Lecture notes: designing a minibinder against ribosomal protein L7Ae

Target, ribosomal protein L7Ae from Caldanaerobius (possibly one domain of it): MIKLVNNQRIYSLLGLAQRAGRIKSGIFLSRQAILKKKAKIVIVAEDAANNTVRQIITLCKRYEIPVFVYGKKEELGSCLGKGERSVLCVTDSGFAEAIYKALKG
Starting binder, a 94-residue minibinder: DRELEREYRRELRRYERLLRRIRRRVRRLLRRGPNRRRAVRRAVRDAGDEFDDENARELARELEDEASERMDPREFLRYVERMEREVERLLRRR

Predicted structure:
């Protein structure tokens, strides 16, 4: 029950961040945001390809950006109003803090 | 890890091919008269569909979303050209 409420909050916050123009989604755009130090938090889908997960986590560790494995590709895409997404990042500190707090529970 | 680096470089080469196709097709559309966002979106989607690689198709889907909702075709062409140059830069750093 508590986990379901947190899931709804996480996806709701991601949707709000997307509408505010504070999300980069997809592997390439997320990677670019990490490299340019614009990404504040990164989410990788649970069902992303293994090499995608490893590459993103390694990059986030190097740039000291929080990264979470959370949700399925379909769910991450849907909350943004898009098709499946393996990776997304939040580029706004306020949204990132709220989402981080919700991910930590 | 050398294996992850090789995989990343292979992926970058696929992105380069995709971006080059998109650039060429959009540039052709812009030369042939008034261009609408729909034609550019279709060209981007078609370019992505020519790849079996899921990551290249994902990038094409992202670019399709950008092409008609945020940018006019000239802005989109410049955006793709910037991405293409960035991919070329990343490939040279190896």
């Amino acid at each position: 029950m508590i986990k379901l409420v947190n899931n709804q909050r996480i996806y709701s916050l991601l949707g709000l961040a997307q509408r505010a123009g504070r999300i980069k989604s997809g592997i390439f755009l997320s990677r670019q945001a990490i490299l340019k130090k614009k990404a504040k938090i990164v989410i990788v889908a649970e069902d992303a390809a293994n090499n995608t997960v490893r590459q993103i986590i390694t990059l986030c560790k190097r740039y000291e950006i929080p990264v979470f494995v959370y949700g399925k590709k379909e769910e991450l895409g849907s909350c943004l109003g898009k098709g499946e997404r393996s990776v997304l990042c939040v580029t706004d500190s306020g949204f990132a803090e709220a989402i981080y707090k919700a991910l930590k529970g | 890890d050398r294996e992850l680096e090789r995989e990343y470089r292979r992926e970058l080469r696929r992105y380069e091919r995709l971006l080059r196709r998109i650039r060429r097709r959009v540039r052709r559309l812009l030369r042939r008269g008034p261009n609408r966002r729909r034609a550019v979106r279709r060209a981007v989607r078609d370019a992505g569909d020519e790849f079996d690689d899921e990551n290249a198709r994902e990038l094409a889907r992202e670019l399709e979303d950008e092409a008609s909702e945020r940018m006019d075709p000239r802005e989109f062409l410049r955006y793709v050209e910037r991405m293409e140059r960035e991919v070329e830069r990343l490939l040279r750093r190896r």

Every structure and every binding outcome in these notes was computed, and none was measured at the bench.

Trial 1. Now, when it came to E62L, D65E and E86N, made together on the starting design as the template, binding to the target was predicted to get much worse. E62 and D65 sit on the binder's helix 3, and E86 on helix 4. In the template, E62 hydrogen-bonded to the target's S25, packed against L29 and formed a salt bridge with R85. D65 paired with K82 and R85, and E86 hydrogen-bonded to Q32. The model could not place the variant reliably, so its new contacts are unknown. One likely factor is that leucine has no charge to offer R85. The template stayed as it was.

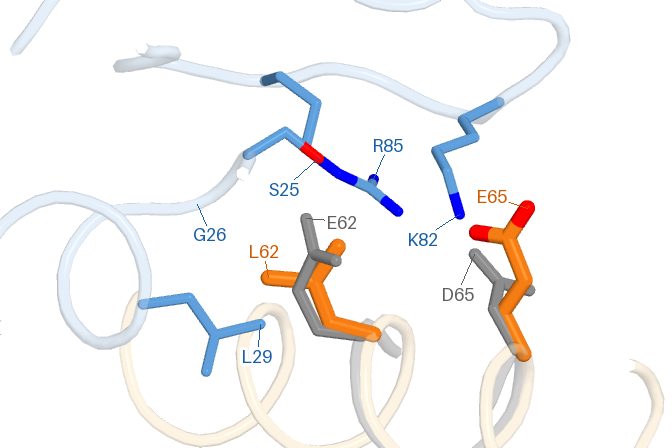
Close-up of E62L and D65E, with the variant laid onto the earlier design's pose: old side chains gray, new ones orange, and target residues S25, G26, L29, K82 and R85 blue. Each close-up shows one of several predicted models, with close polar atoms joined by dashes; the discussion ignores those that don't recur across predictions.

Trial 2. E62Q, D65S and Y79M in the binder: likely a much poorer binder than the template. The first two swaps fell on the same acidic stretch of helix 3, facing the target's R85 and K82. Y79, on helix 4, made only marginal contact with L29. Again no dependable pose came back. Glutamine and serine are polar but uncharged, so the loss of both salt-bridging acids probably hurt, though the share owed to Y79M cannot be separated. The template was kept.

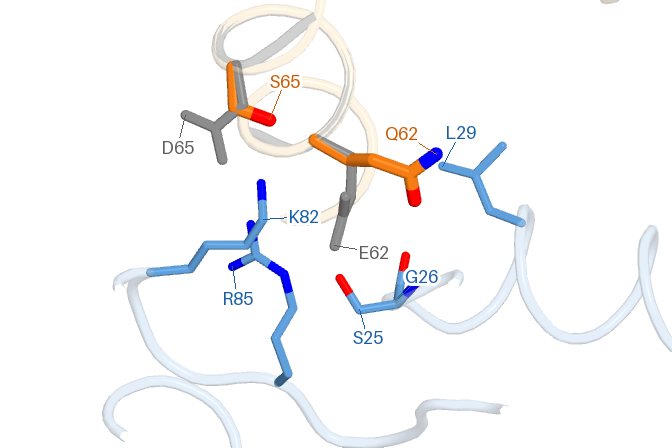
Close-up of E62Q and D65S, with the variant laid onto the earlier design's pose, near target residues S25, G26, L29, K82 and R85.

Trial 3. The predicted outcome of E11L and E69R for engagement of the target was a large improvement. Neither glutamate, E11 on helix 1 or E69 on helix 3, had held a steady contact. After the swaps, the R69 side chain hydrogen-bonded to the backbone of the target's G81, despite sitting near the like-charged K82, while L11 only grazed N51. The whole pose also shifted: E7 now packed on N51 and Y15 on I27, while L4 gave up its packing on R54 and gained a hydrogen bond from its own backbone to Q55. The new R69 contact may have helped, but the shift makes credit hard to assign. This design became the template.

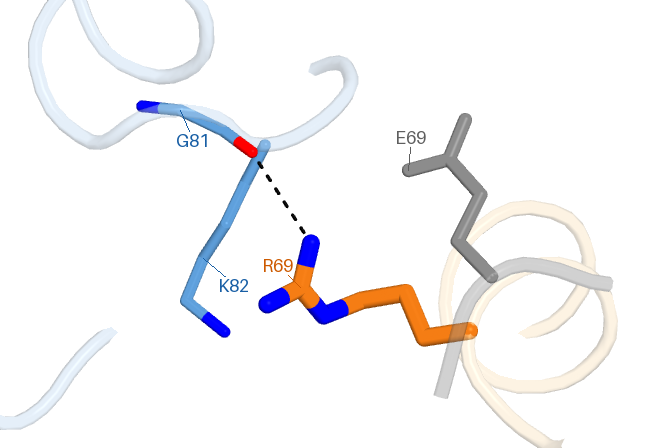
Close-up of E69R, with the old binder laid onto the new pose, near target residues G81 and K82.

Trial 4. Computed Y8W, N55E and E62R vs. the template; the outcome was strongly negative for binding. In the template, Y8 on helix 1 hydrogen-bonded to the target's R31 and packed on R31 and Q55. N55, on helix 3, hydrogen-bonded to N51. E62 packed around G26, I27 and R85, and its side chain hydrogen-bonded to the backbone of I27. The variant gave no reliable pose. A plausible reason is that arginine at 62 brought positive charge towards the target's R85. The template did not change.

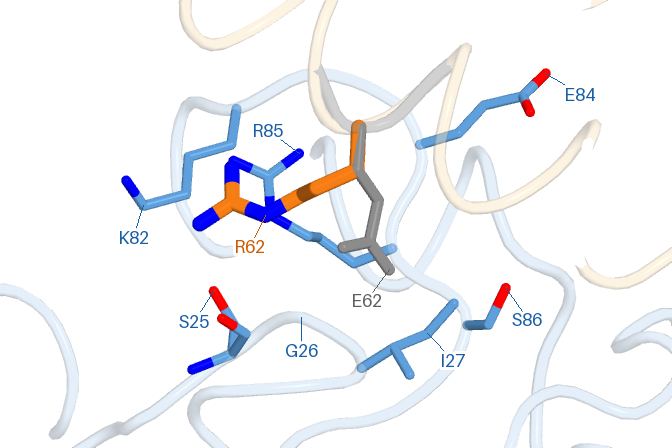
Close-up of E62R, with the variant laid onto the earlier design's pose, near target residues S25, G26, I27, K82, E84, R85 and S86.

Trial 5. The affinity of the variant with N55H and E62G probably sank far below the template's. Both positions lie on helix 3, with N55 against the target's N51 and E62 against G26, I27 and R85. The model offered no trustworthy arrangement for the pair. Glycine has no side chain with which to replace E62's contacts, which probably counted against it; the effect of histidine at 55 remains unclear. The template carried on.

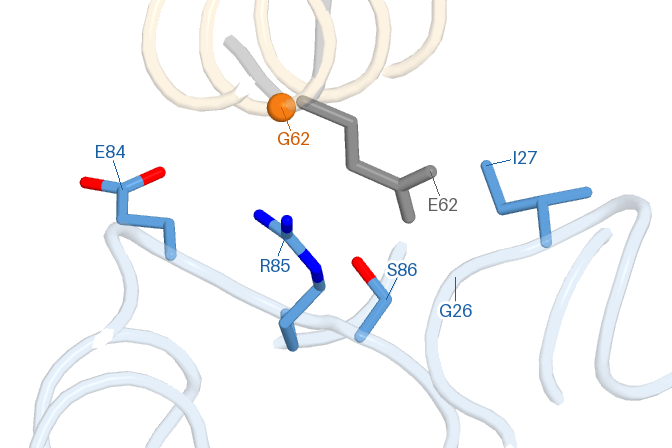
Close-up of E62G, with the variant laid onto the earlier design's pose, near target residues G26, I27, E84, R85 and S86.

Trial 6. Binder with N55A, E62Q and E66W: predicted to be a much weaker hit than the template. All three sit on helix 3. N55 had hydrogen-bonded to the target's N51, E62 had packed on G26, I27 and R85, and E66 had formed a salt bridge with R85. No pose could be trusted. The swaps removed two negative charges beside R85, a likely cost, and alanine could not replace asparagine's side-chain hydrogen bond. The template was retained.

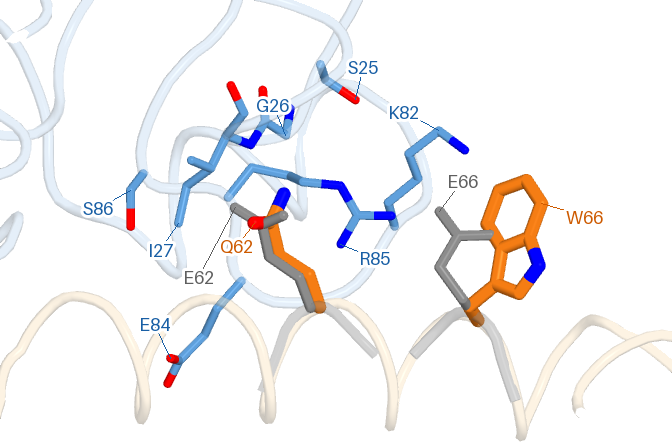
Close-up of E62Q and E66W, with the variant laid onto the earlier design's pose, near target residues S25, G26, I27, K82, E84, R85 and S86.

Trial 7. When it came to E7L, L12F and E62Q, binding to the target was predicted to get much worse. On helix 1, E7 had packed on the target's N51, paired with R54 and hydrogen-bonded to Q55, while L12 had only brushed F28. E62 held its usual place by I27 and R85. The variant's placement was too uncertain to read. Leucine cannot form a salt bridge with R54, so that loss probably contributed, alongside the loss of charge at 62. The template stood.

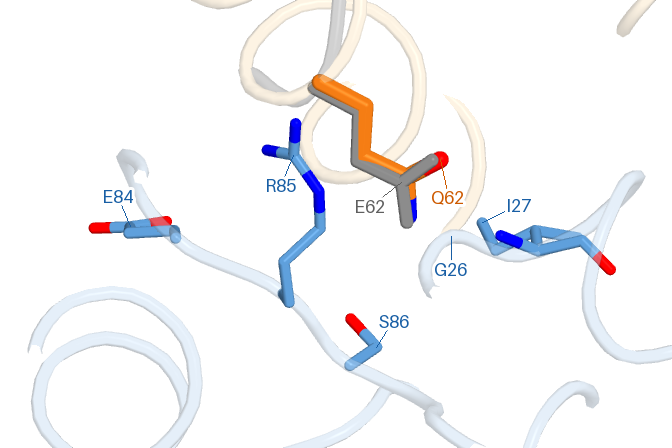
Close-up of E62Q, with the variant laid onto the earlier design's pose, near target residues G26, I27, E84, R85 and S86.

Trial 8. E7D, E58R and E62D in the binder: likely a much poorer binder than the template. E58, on helix 3, was richly engaged: it packed on the target's I27, A49, T52 and S86, and hydrogen-bonded to the backbone of A49 and to T52 and S86. No confident placement emerged. Arginine reversed the charge at 58, while aspartate at 7 and 62 kept the charge on a shorter side chain. The result therefore hints that negative charge alone may not be enough at those two positions. The template was unchanged.

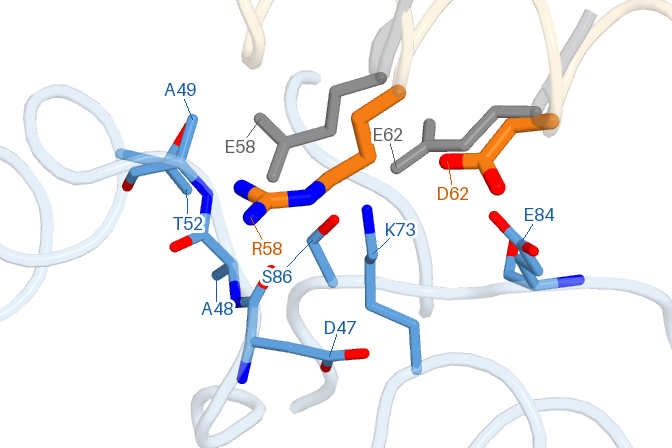
Close-up of E58R and E62D, with the variant laid onto the earlier design's pose, near target residues D47, A48, A49, T52, K73, E84 and S86.

Trial 9. The predicted outcome of E62R and E66Q for engagement of the target was a large loss. These helix 3 glutamates both worked near the target's R85: E62 packed on it, and E66 formed a salt bridge with it. The model found no dependable pose for the variant. With one acid reversed in charge and the other neutralized, R85 probably lost its favorable surroundings. The template remained in place.

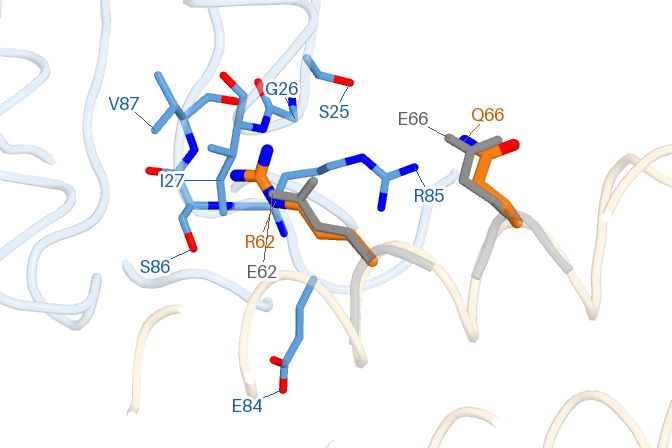
Close-up of E62R and E66Q, with the variant laid onto the earlier design's pose, near target residues S25, G26, I27, E84, R85, S86 and V87.

Trial 10. Computed L4D, N55S and E58D vs. the template; the outcome was strongly negative for binding. L4, on helix 1, packed on the target's Q55 and T58 and hydrogen-bonded to Q55 through its own backbone. N55 and E58 held N51 and the A49–T52 region from helix 3. The variant could not be placed with confidence. Aspartate at 58 kept the charge but was shorter, so it may have reached fewer of E58's partners. The template was not replaced.

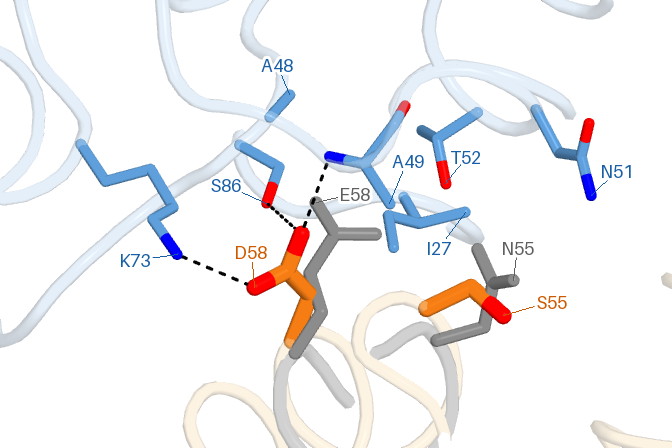
Close-up of E58D and N55S, near target residues I27, A48, A49, N51, T52, K73 and S86.

Trial 11. The affinity of the variant with L4Q, R69N and M83A probably sank far below the template's. Here the contacts could be read. Q4 kept only a faint touch on the target's Q55 and T58, and N69 lost the hydrogen bond to the backbone of G81. On helix 4, A83 still packed on F28, as M83 had. E62 even gained a hydrogen bond to the backbone of S86. The weakened contacts at 4 and 69 are the likelier culprits, though they cannot be told apart. The template was kept.

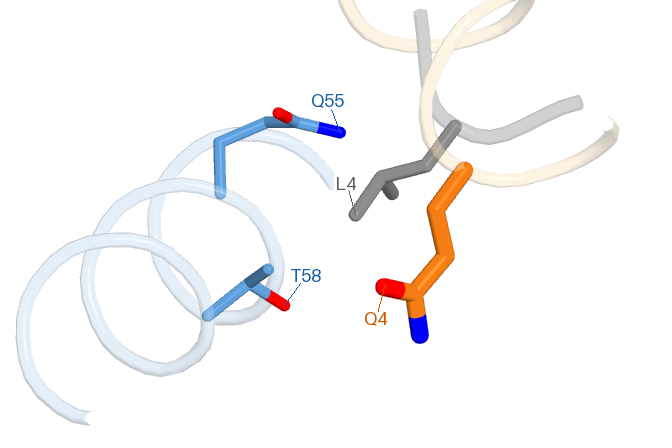
Close-up of L4Q, near target residues Q55 and T58.

Trial 12. Binder with E54D and L59K: predicted to be a much weaker hit than the template. Both sit on helix 3. E54 had packed on the target's A49, and D54 hardly reached it. L59 had packed on F28, and K59 made no steady contact. Y8 lost its hydrogen bond to R31, and E58 lost packing on I27 and S86, although E5 gained a salt bridge with R31. A charged lysine probably suits a greasy neighbor like F28 poorly. The template held.

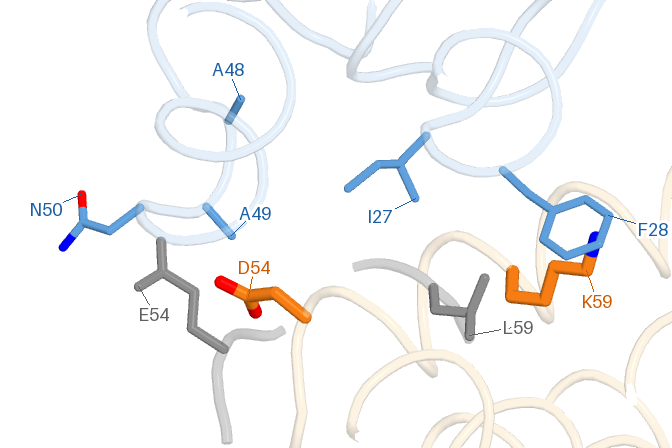
Close-up of E54D and L59K, near target residues I27, F28, A48, A49 and N50.

Trial 13. When it came to E7P and R61N, binding to the target was predicted to get much worse. E7, on helix 1, had linked to the target's N51, R54 and Q55, and R61, on helix 3, had packed on E84. No reliable pose was returned. Proline cannot supply the negative charge that E7 offered R54, a likely part of the loss; R61N's share is unknown. The template stayed put.

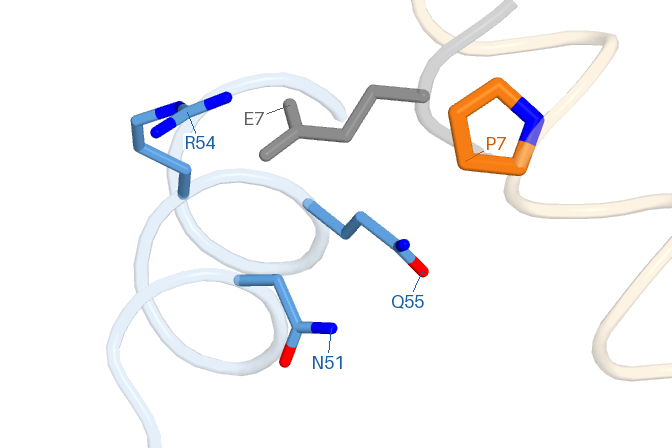
Close-up of E7P, near target residues N51, R54 and Q55.

Trial 14. Y8E, N55G and M83A in the binder: likely a better binder than the template. On helix 1, E8 exchanged a hydrogen bond with the target's R31 for a salt bridge and still packed on Q55. G55 kept a hydrogen bond to N51, now through its own backbone, and A83 still packed on F28. L11 gained packing on N51, while E7 lost its own. The opposite charge facing R31 is a sensible explanation, but the three swaps came together. This design became the template.

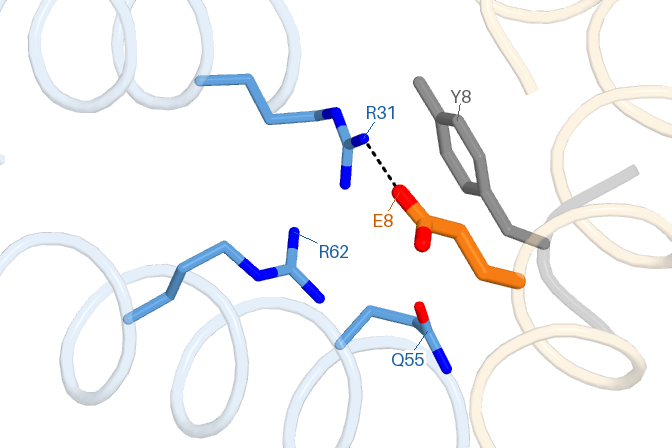
Close-up of Y8E, near target residues R31, Q55 and R62.

Trial 15. The predicted outcome of E86S, V87F and L90Q for engagement of the target was an improvement. All three lie on helix 4. S86 now packed on the target's F28, where E86 had only skimmed Q32 and L35. F87 packed on F28, as V87 had, and Q90 hydrogen-bonded to R31 while packing on L35. Y79 also came to pack on F28, and Y15 gained a hydrogen bond to Q55. An aromatic side chain beside F28 probably helped, though no single swap can claim the gain. This design became the template.

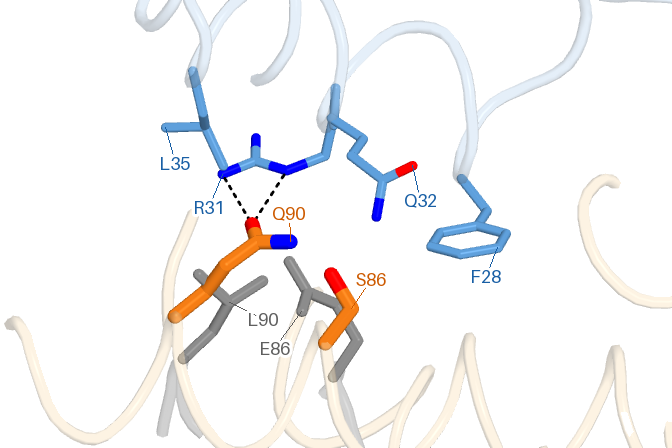
Close-up of L90Q and E86S, near target residues F28, R31, Q32 and L35.

Trial 16. Computed Y15T, E58V and A83L vs. the template; the outcome was strongly negative for binding. Y15, on helix 1, had packed on the target's I27 and hydrogen-bonded to Q55. E58 had hydrogen-bonded to the backbone of A49 and to T52, and paired with K73. A83 had packed on F28. The variant had no trustworthy pose. Valine can neither pair with K73 nor form E58's side-chain hydrogen bonds, a probable cost. The template was left as it was.

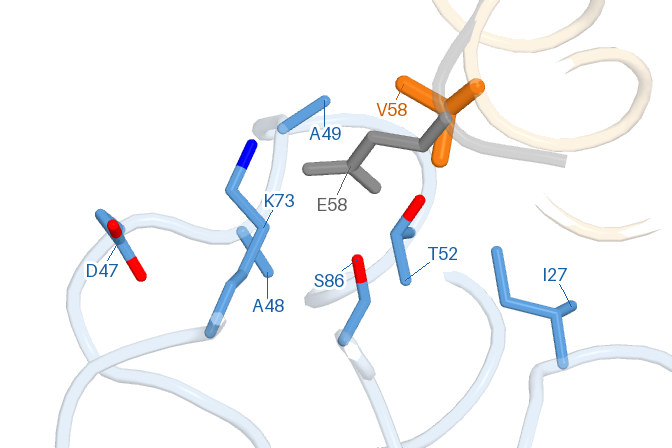
Close-up of E58V, near target residues I27, D47, A48, A49, T52, K73 and S86.

The best design overall was therefore the one from trial 15, predicted to be far better than the starting binder.

Final binder: DRELEREERRLLRRYERLLRRIRRRVRRLLRRGPNRRRAVRRAVRDAGDEFDDEGARELARELEDEASRRMDPREFLRYVERAERSFERQLRRR

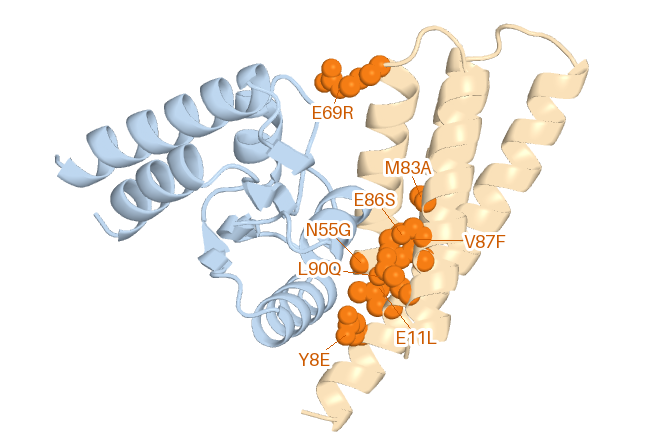
The whole final complex, with the target in pale blue, the binder in pale orange, and the side chains that differ from the start shown as orange spheres.

What this target wants from a binder. Swaps always came in groups, so these lessons are what the predictions favor, not proven rules. The target offers a basic surface, and the predictions favor glutamates against it: E7 for R54, E8 for R31 and R62, E58 for K73, and E62 with D65 and E66 around R85. Every replacement tried at 7, 58, 62, 65 or 66 came in a losing group, including swaps between aspartate and glutamate, so both charge and length may matter. Avoid positive charge at 58 and 62. R69 is the exception, since it can reach the backbone of G81 despite K82 nearby.

Near I27 and F28, the predictions favor greasy or aromatic side chains: L59, Y15, Y79 and F87, with small A83 and S86 fitting beside them. Lysine at 59 and leucine at 83 both appeared in losing groups. At 55, glycine was the only replacement in a winning group, and it still met N51 through its backbone. At 90, glutamine suits the mixed neighborhood of R31 and L35.